Reading a nanobody interface with RimM, side chain by side chain

The target is ribosome maturation factor RimM from Flavobacteriales: MEGYFQLGYIKKKHGFKGAVVLFLDTDNPSYYESINVLFVNDSDTTVLPYFISSNKKLKSNEWILNFEDVSSEEQSSRLIGKAVFLPENMLPSLNPEQFYYHEIIGYKAIDSASSGDMIVLDVIDRPLQPLIRVKNIETEKTSLIPLVDHFIKNIDKKSRMIELCAHPDLYTI

The starting binder is a nanobody of 113 residues: DVQLQASGGGSVQAGGSLRLSCVASQNLDIFLVLGWYRQVPGSQRERVALIAYIDLHYAGSVEGRFTISRDNAKNSIYLQMNNLKPEDSAVYYCRALGLGNYWGQGTQVTVSS

Structure prediction before any mutation:
């Protein structure tokens, strides 16, 4: 499946109202807990997006999921055995330049939305959205910035600097 | 914190065309799925067209007649609807999904025979 990697497959039905059990074929299932869209195999070459409406952990590698528009046993039965995919750019091992979160602690942080230079104090590794805690060097005010690709302009190991482009409101809380 | 503003609906005779627009208050690249849905009173909203990651998806009833597109510079999603039929009459909603689940307020499309 071009542009995707296989996360796992739909193992079985759960209950009578469309829930399914997802098996996650990964060493770190918790990495994907924040995902609200899965791509389910439709044919040999195509996938369809399914939107998660609820997620309950059954085991470390098995989740009970409900999808939007899958509300009956008949509808969920059509999903059984199908492969489940995610975009390749969400696979942590495909980006060899991807930094471990703790490596950026102590980096200088800059953002044009901030009134001055900052320093990364800490990384809060949350299931849905990792956060970095930054401190403005002059004011000593701290802010929490979501660690998402579009908020990160650049990370430079040599200069030990991270360039952000977060929303200005994140610096006023 | 994300606003979607849908527009472009109206009344048209069968065989006509309409173009729906949806303006987002944020950059579209933060979303994994962008799309249009429609709803007839008393029915569930149905998917019409999606931009899902690197793929486009269309409902079978609209394939070949409708085209979804995006303009990142204008933070806008479009639905070009050609050869409209009375069964296309519905309220059309734009949607953005990724770090959240956001819907526009809807725009009415009415196709008369």
């Amino acid at each position: 499946m071009e542009g995707y990697f296989q996360l796992g497959y739909i193992k079985k039905k759960h209950g009578f109202k469309g829930a399914v059990v997802l098996f996650l074929d990964t060493d770190n299932p918790s990495y994907y807990e924040s995902i609200n869209v899965l791509f389910v195999n439709d044919s040999d070459t195509t996938v369809l997006p399914y939107f998660i409406s609820s997620n309950k952990k059954l085991k470390s590698n098995e989740w009970i999921l409900n999808f939007e528009d899958v509300s009956s046993e008949e509808q969920s039965s059509r999903l059984i055995g199908k492969a489940v995919f995610l975009p390749e750019n969400m696979l942590p091992s495909l980006n060899p330049e991807q930094f471990y979160y703790h490596e950026i602690i102590g980096y200088k942080a800059i953002d044009s939305a901030s009134s001055g230079d900052m320093i990364v104090l800490d990384v809060i590794d949350r299931p849905l959205q990792p956060l970095i805690r930054v401190k403005n060097i002059e004011t000593e005010k701290t802010s929490l910035i979501p660690l998402v690709d579009h908020f990160i302009k650049n990370i430079d190991k040599k200069s030990r600097m991270i360039e952000l482009c977060a929303h200005p409101d994140l610096y006023t809380i | 914190d994300v606003q979607l503003q849908a527009s472009g609906g109206g009344s048209v005779q069968a065989g006509g065309s309409l173009r729906l627009s949806c303006v987002a208050s944020q950059n579209l690249d933060i979303f994994l799925v962008l799309g249009w849905y429609r709803q007839v009173p008393g029915s569930q909203r149905e998917r019409v067209a999606l931009i899902a990651y690197i793929d486009l998806h269309y409902a079978g009833s609209v394939e070949g007649r409708f085209t979804i597109s995006r303009d990142n510079a204008k933070n806008s999603i479009y639905l070009q609807m050609n050869n409209l039929k009375p069964e296309d009459s519905a309220v059309y909603y734009c949607r953005a999904l990724g770090l959240g689940n956001y819907w526009g307020q809807g725009t009415q499309v009415t196709v008369s025979s």

Numbering runs sequentially along each chain, with no antibody scheme. Every structure and binding outcome here is computed rather than measured.

The site is a largely hydrophobic patch formed by RimM's strand residues Tyr4, Val37, Phe39, Pro49, Phe51 and Pro87. The starting binder covers it with Leu32 and Val33 from CDR1, Ala52, Tyr53, Ile54 and His57 from CDR2, and Leu97 from CDR3. Polar contacts include a salt bridge from binder Arg95 to target Glu68. Each round makes replacements in the best design so far, called the reference, and is judged against it.

Round 1. Q: Where does L32S/Y53N land relative to the reference? A: Far below it in predicted binding. In the reference, binder Leu32 and Tyr53 both rest against target Phe39 and Pro87, and the tyrosine also meets target Tyr4 and hydrogen-bonds to the Gly3 backbone. The variant cannot be placed reliably. Smaller, polar side chains probably cover this greasy surface poorly, though neither replacement can be blamed alone.

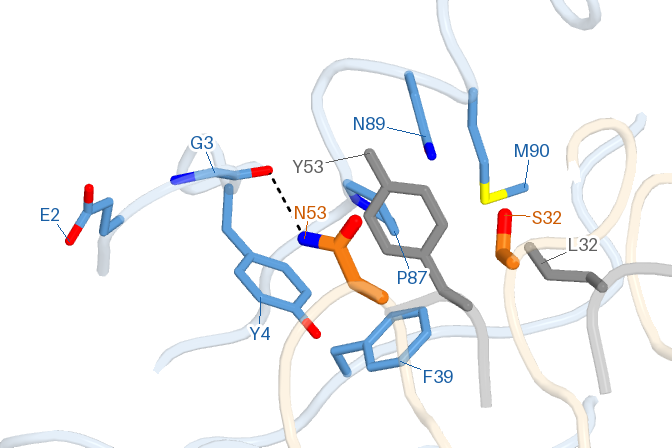
L32S/Y53N near target Tyr4, Phe39 and Pro87, with old side chains in gray, new ones in orange and target residues in blue. Each close-up shows one of several predicted models, with close polar atoms joined by dashes; the description keeps to bonds found in a majority of the models.

Round 2. Q: Should L32R/Y53F be avoided? A: Yes, predicted binding drops sharply, and no dependable complex emerges. Phenylalanine keeps the ring at binder position 53 but loses the hydroxyl, while arginine brings a charge to where leucine meets target Phe39 and Pro87. Burying that charge is a plausible cost, but the pair leaves the cause open.

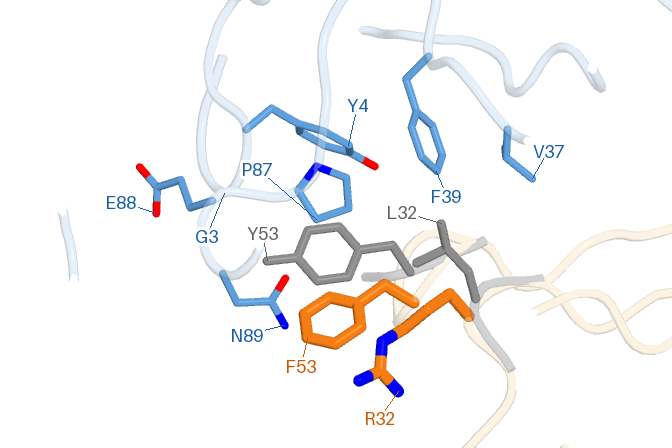
L32R/Y53F laid onto the earlier pose, beside target Tyr4, Val37, Phe39 and Pro87.

Round 3. Q: Is I54H/G98E likely to make the binder stickier? A: No, it is predicted to be far less sticky. Binder Ile54 leans on target Tyr4, and the backbone of CDR3's Gly98 hydrogen-bonds to target Asn36. The variant's placement is uncertain. Histidine may be a poorer partner for the target ring, glutamate may disturb a loop shape that glycine allows, or both.

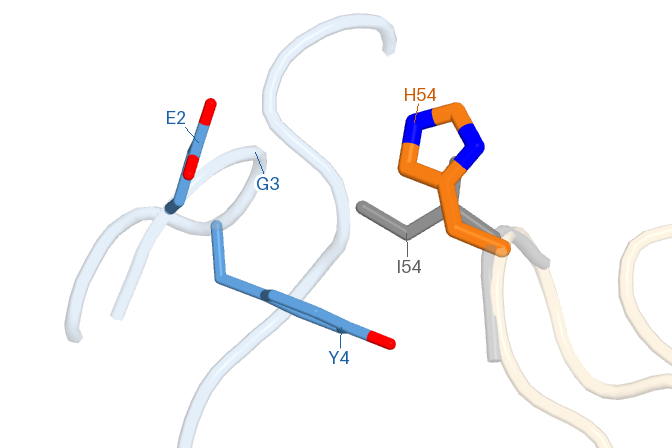
I54H beside target Glu2, Gly3 and Tyr4.

Round 4. Q: Where does I54Y land relative to the reference? A: Far below it in the prediction. This single replacement shows that binder position 54 is sensitive on its own. A broad, rigid ring may not fit where isoleucine touches target Tyr4, although there is no trustworthy pose in which to check.

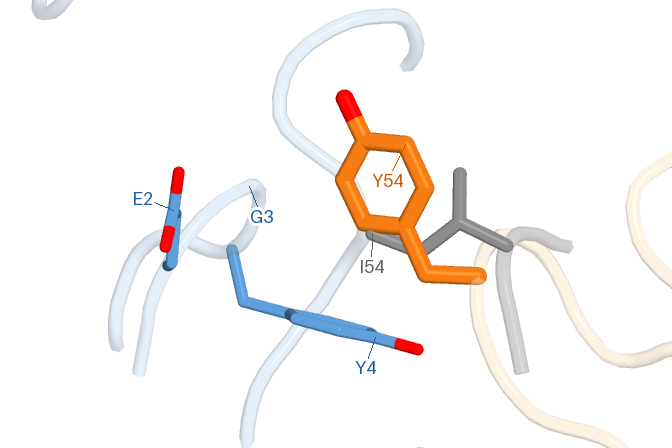
I54Y with target Glu2, Gly3 and Tyr4.

Round 5. Q: Should V33L be avoided? A: Yes, modelled binding falls steeply. Binder Val33 sits against target Val37 and Phe51, and with leucine there the binder has no convincing placement. Both side chains are hydrophobic, so the likely issue is shape: leucine is longer and branches farther from the backbone, which may be too much for a snug space.

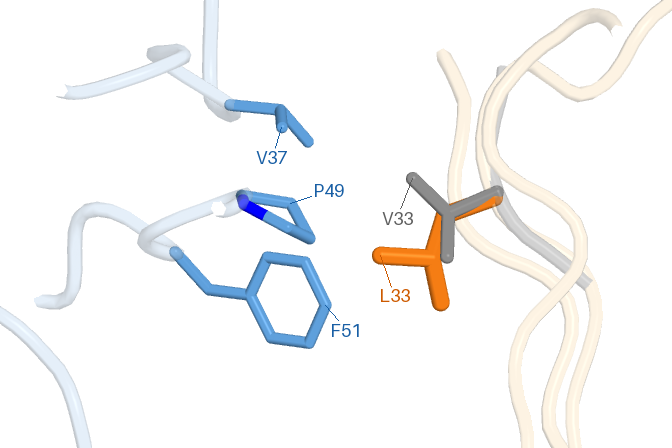
V33L overlaid on the earlier pose, with target Val37, Pro49 and Phe51.

Round 6. Q: Is Y53R/I54L likely to make the binder stickier? A: No, the computed grip is much weaker. These CDR2 neighbours both touch target Tyr4, and binder Tyr53 also covers target Phe39 and Pro87. Trading its ring for a flexible, charged chain while reshaping the residue next door could spoil that fit. The new contacts are unclear, and the two effects cannot be separated.

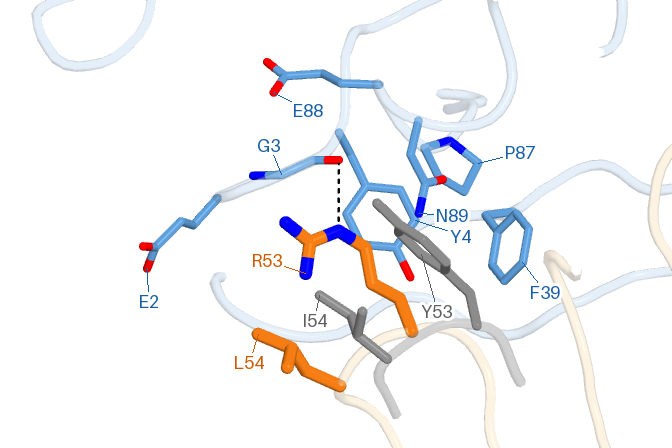
Y53R/I54L near target Gly3, Tyr4, Phe39 and Pro87.

Round 7. Q: Where does Y53H land relative to the reference? A: Above it in predicted binding, so it becomes the reference. Histidine keeps the hydrogen bond to the target's Gly3 backbone and still lies against Tyr4, Phe39 and Pro87, though it no longer packs against Gly3. Elsewhere, binder Arg47 gains a salt bridge to target Asp69, and binder Gly98 gains a backbone-to-backbone hydrogen bond with target Asn36, which binder Leu97 stops touching. The benefit may come from this subtle resettling.

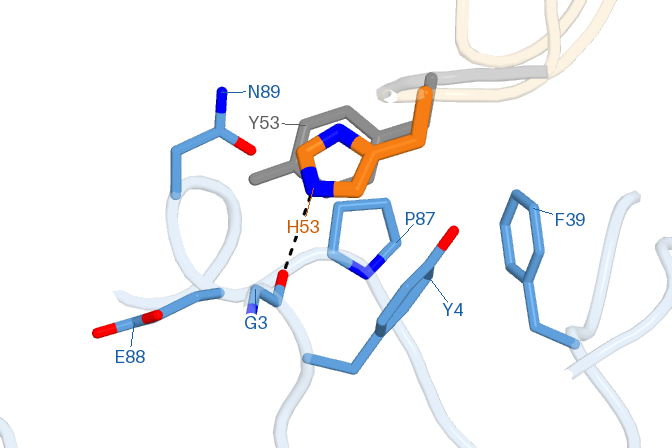
Y53H among target Gly3, Tyr4, Phe39 and Pro87.

Round 8. Q: Should H53Y/L99Y be avoided? A: No, it boosts predicted binding and is carried forward. Binder position 53 regains its tyrosine and its original contacts. In CDR3, Leu99 touches only target Ser34, whereas Tyr99 also reaches target Ile35, Arg126, Pro127 and Gln129 and hydrogen-bonds to the Pro127 backbone. Binder Ile30 picks up target Gln129, while binder Ala52 leaves target Phe39. The new reference differs from the start only by L99Y, so that replacement accounts for the gain over the start, probably by covering more surface.

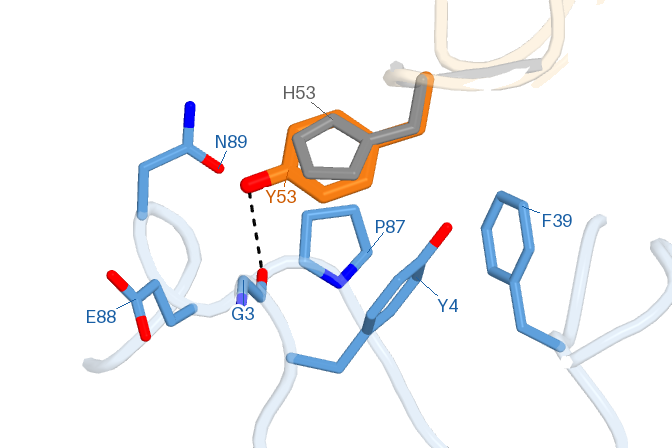
H53Y, with the old binder laid onto the new pose, beside target Gly3, Tyr4, Phe39 and Pro87.

Round 9. Q: Is L32T likely to make the binder stickier? A: No, it is expected to be far less sticky. Binder Leu32 now nestles among target Val37, Pro87 and Met90, and the threonine variant has no reliable pose. A shorter, more polar side chain probably cannot fill this hydrophobic spot, a reading consistent with the pair containing serine in round 1.

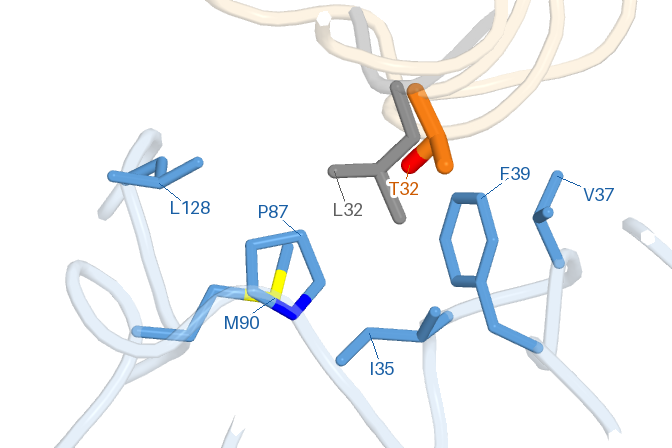
L32T superimposed on the earlier pose, with target Val37, Phe39, Pro87 and Met90.

Round 10. Q: Where does L97F land relative to the reference? A: Far below it in modelled binding. Phenylalanine keeps leucine's contacts with target Val37 and Phe51 and adds Asn36, but the binder shifts. Its Arg47 gains a hydrogen bond to the target's Pro49 backbone, and its His57 meets target Leu48. Meanwhile, binder Leu32 loses target Met90, binder Val33 loses target Val37, and binder Gly98 loses its backbone-to-backbone bond with Asn36. The larger ring seems to make room for itself at its neighbours' expense.

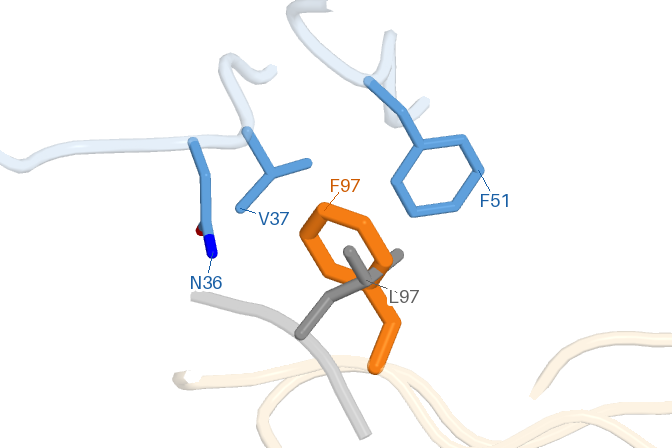
L97F against target Asn36, Val37 and Phe51.

Round 11. Q: Should Y99W/G100S be avoided? A: Yes, predicted binding drops. Tryptophan keeps target Ser34 and Ile35 but exchanges the Arg126 to Gln129 stretch for target Tyr31, Tyr32 and Met90, and its backbone bonds to Asn36. Binder Ser100 retains glycine's backbone bond to that same asparagine. Binder Leu32 and Leu97 pick up target Ile35 and Asn36 respectively, but the binder's Ile30, Arg47 and Leu97 lose target Gln129, Asp69 and Val37. Those losses may outweigh the gains, with either replacement responsible.

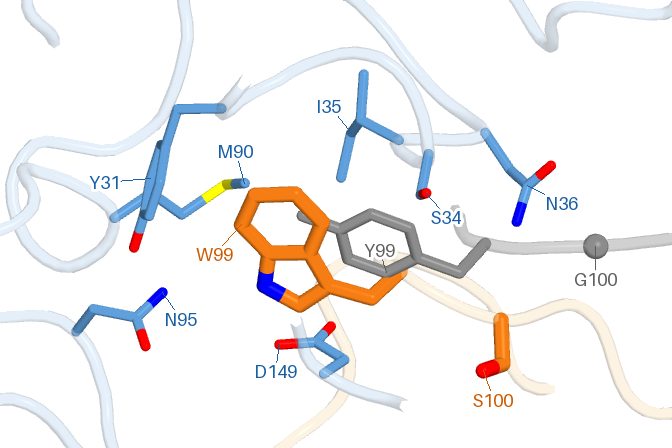
Y99W/G100S near target Tyr31, Ser34, Ile35, Asn36 and Met90.

Round 12. Q: Is Y99I likely to make the binder stickier? A: No, the prediction is for a less sticky binder. Isoleucine only grazes target Ser34 and Asn36, giving up tyrosine's wider packing and its bond to the target's Pro127 backbone. Hydrophobic character alone seems insufficient here, perhaps because a short, branched side chain lacks the reach.

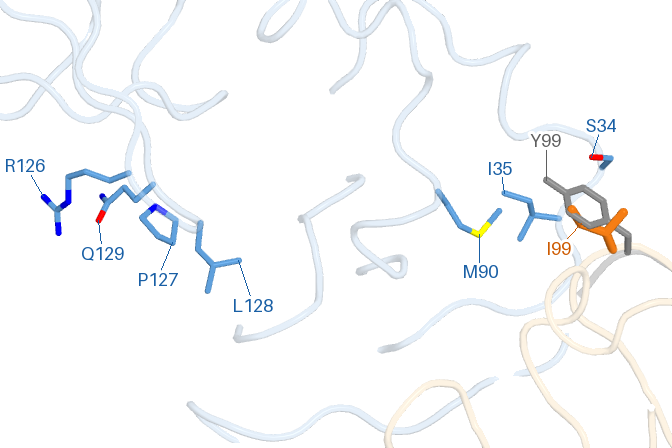
Y99I with target Ser34, Ile35, Arg126, Pro127 and Gln129.

Round 13. Q: Where does I54K land relative to the reference? A: Above it in computed binding, and Lys54 joins Tyr99 in the new reference. Lysine preserves the contact with target Tyr4 and adds a hydrogen bond to the target's Glu2 backbone. Its slender carbon chain can plausibly lie along the ring while its amine reaches a polar partner, without the bulk of the tyrosine tried earlier. Binder Leu97 also regains target Asn36, and binder Ile30 loses target Gln129.

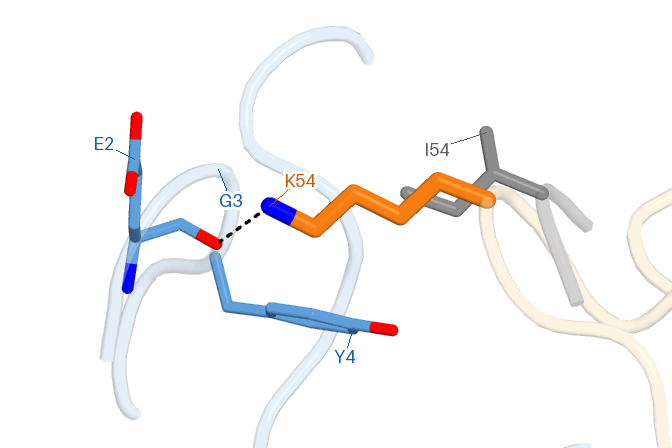
I54K beside target Glu2, Gly3 and Tyr4.

Round 14. Q: Should R95K/G100R be avoided? A: Yes, expected binding drops a long way, leaving the pose in doubt. In CDR3, Arg95 forms the salt bridge to target Glu68, and the Gly100 backbone bonds to target Asn36. Lysine keeps the charge but lacks arginine's reach and forked tip, while a large side chain at position 100 could crowd the loop. Either might explain the loss.

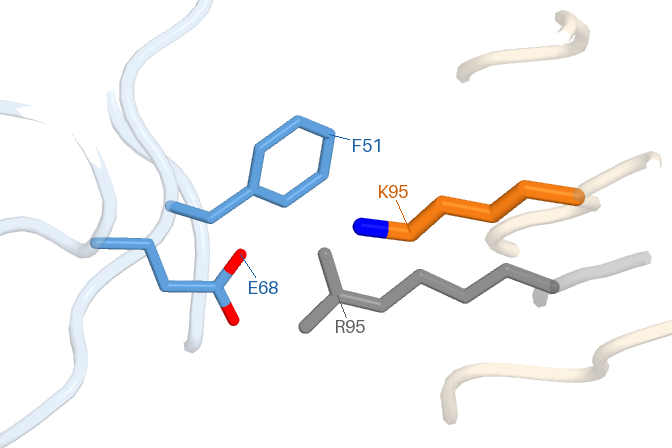
R95K near target Phe51 and Glu68.

Round 15. Q: Is Y99R likely to make the binder stickier? A: No, predicted binding is about unchanged, and the reference keeps tyrosine. In this reference, binder Tyr99 lies against target Ser34, Ile35 and Met90, so its earlier contacts around target Pro127 are not a fixed feature. Arginine touches only Ile35, and binder Leu97 loses target Asn36. The contacts do not explain the tie, though arginine does share tyrosine's long reach.

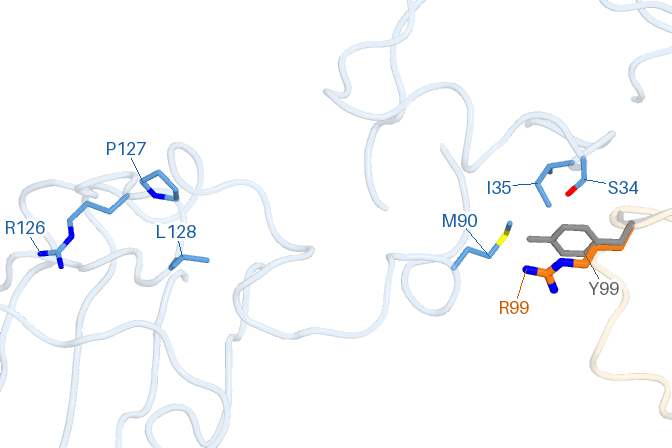
Y99R with target Ser34, Ile35, Met90 and Pro127.

Round 16. Q: Where does K54S land relative to the reference? A: Far below it in predicted binding. No dependable pose remains to inspect, but serine is probably too short either to cover target Tyr4 or to reach the Glu2 backbone as lysine does. Being able to hydrogen-bond is apparently not enough at this position.

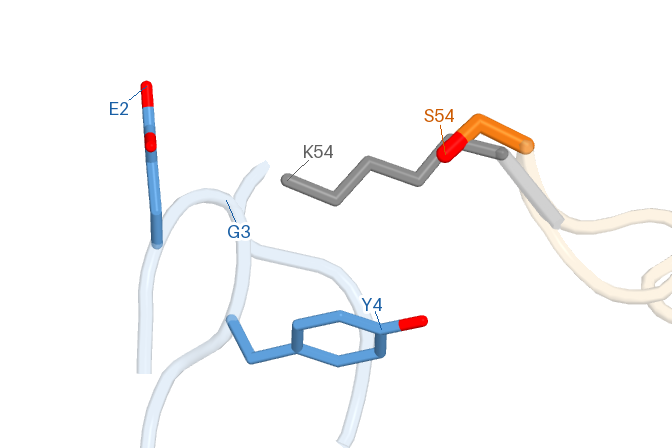
K54S laid onto the earlier pose, beside target Glu2, Gly3 and Tyr4.

Round 17. Q: Should D55L be avoided? A: Yes, modelled binding falls sharply. Binder Asp55 hydrogen-bonds to target Tyr4 in the starting design but only brushes it in the reference, and the leucine variant cannot be positioned with confidence. So light a contact does not explain so large a loss. Aspartate may help shape the CDR2 turn that presents Tyr53 and Lys54.

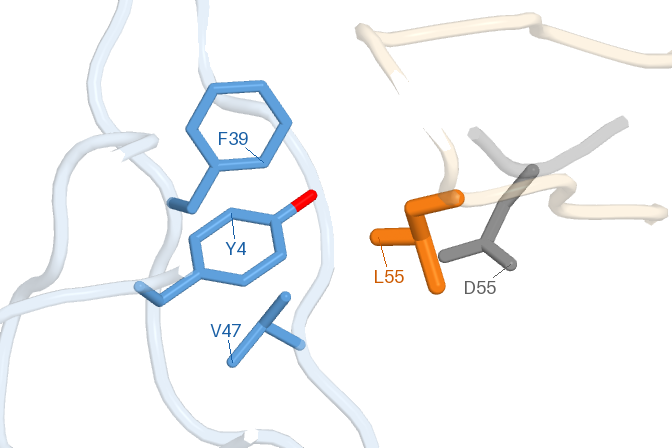
D55L near target Tyr4, Phe39 and Val47.

The best design overall comes from round 13 and carries I54K/L99Y. It has a confidently modelled interface and is predicted to bind far better than the start.

Its sequence is: DVQLQASGGGSVQAGGSLRLSCVASQNLDIFLVLGWYRQVPGSQRERVALIAYKDLHYAGSVEGRFTISRDNAKNSIYLQMNNLKPEDSAVYYCRALGYGNYWGQGTQVTVSS

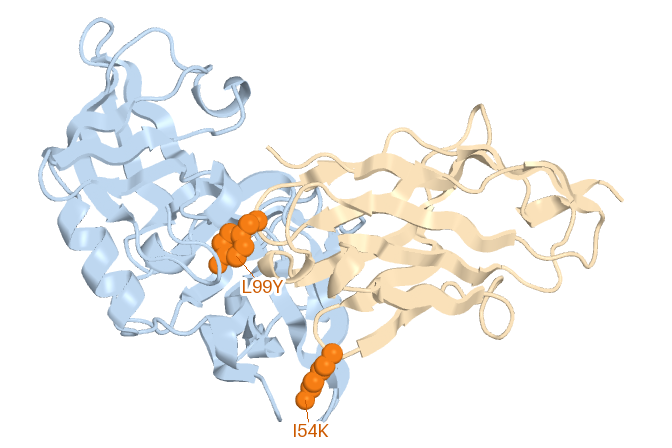
The whole final complex, with the target in pale blue, the binder in pale orange and the I54K/L99Y side chains as orange spheres.

So what does RimM want from a binder? The predictions favor closely fitted aliphatic side chains over its hydrophobic strands: binder Leu32 against target Val37, Pro87 and Met90, and binder Val33 and Leu97 against target Val37 and Phe51. Binder position 53 does well with a ring, tyrosine or histidine, facing target Tyr4, Phe39 and Pro87.

Around that core, they favor reach. Lysine at binder position 54 spans target Tyr4 and the Glu2 backbone, and tyrosine at 99 covers target Ser34 and Ile35, with arginine about as good. The best model also has salt bridges from binder Arg47 and Arg95 to target Asp69 and Glu68, and backbone bonds from binder Gly98 and Gly100 to target Asn36.

The predictions argue against enlarging binder residues 33 or 97, and against threonine at 32, tyrosine or serine at 54, leucine at 55 and isoleucine at 99. Replacements of binder Arg95, Gly98 and Gly100 appear only in pairs, all of them unfavorable, so keeping those residues is a sensible precaution, though their individual importance remains untested.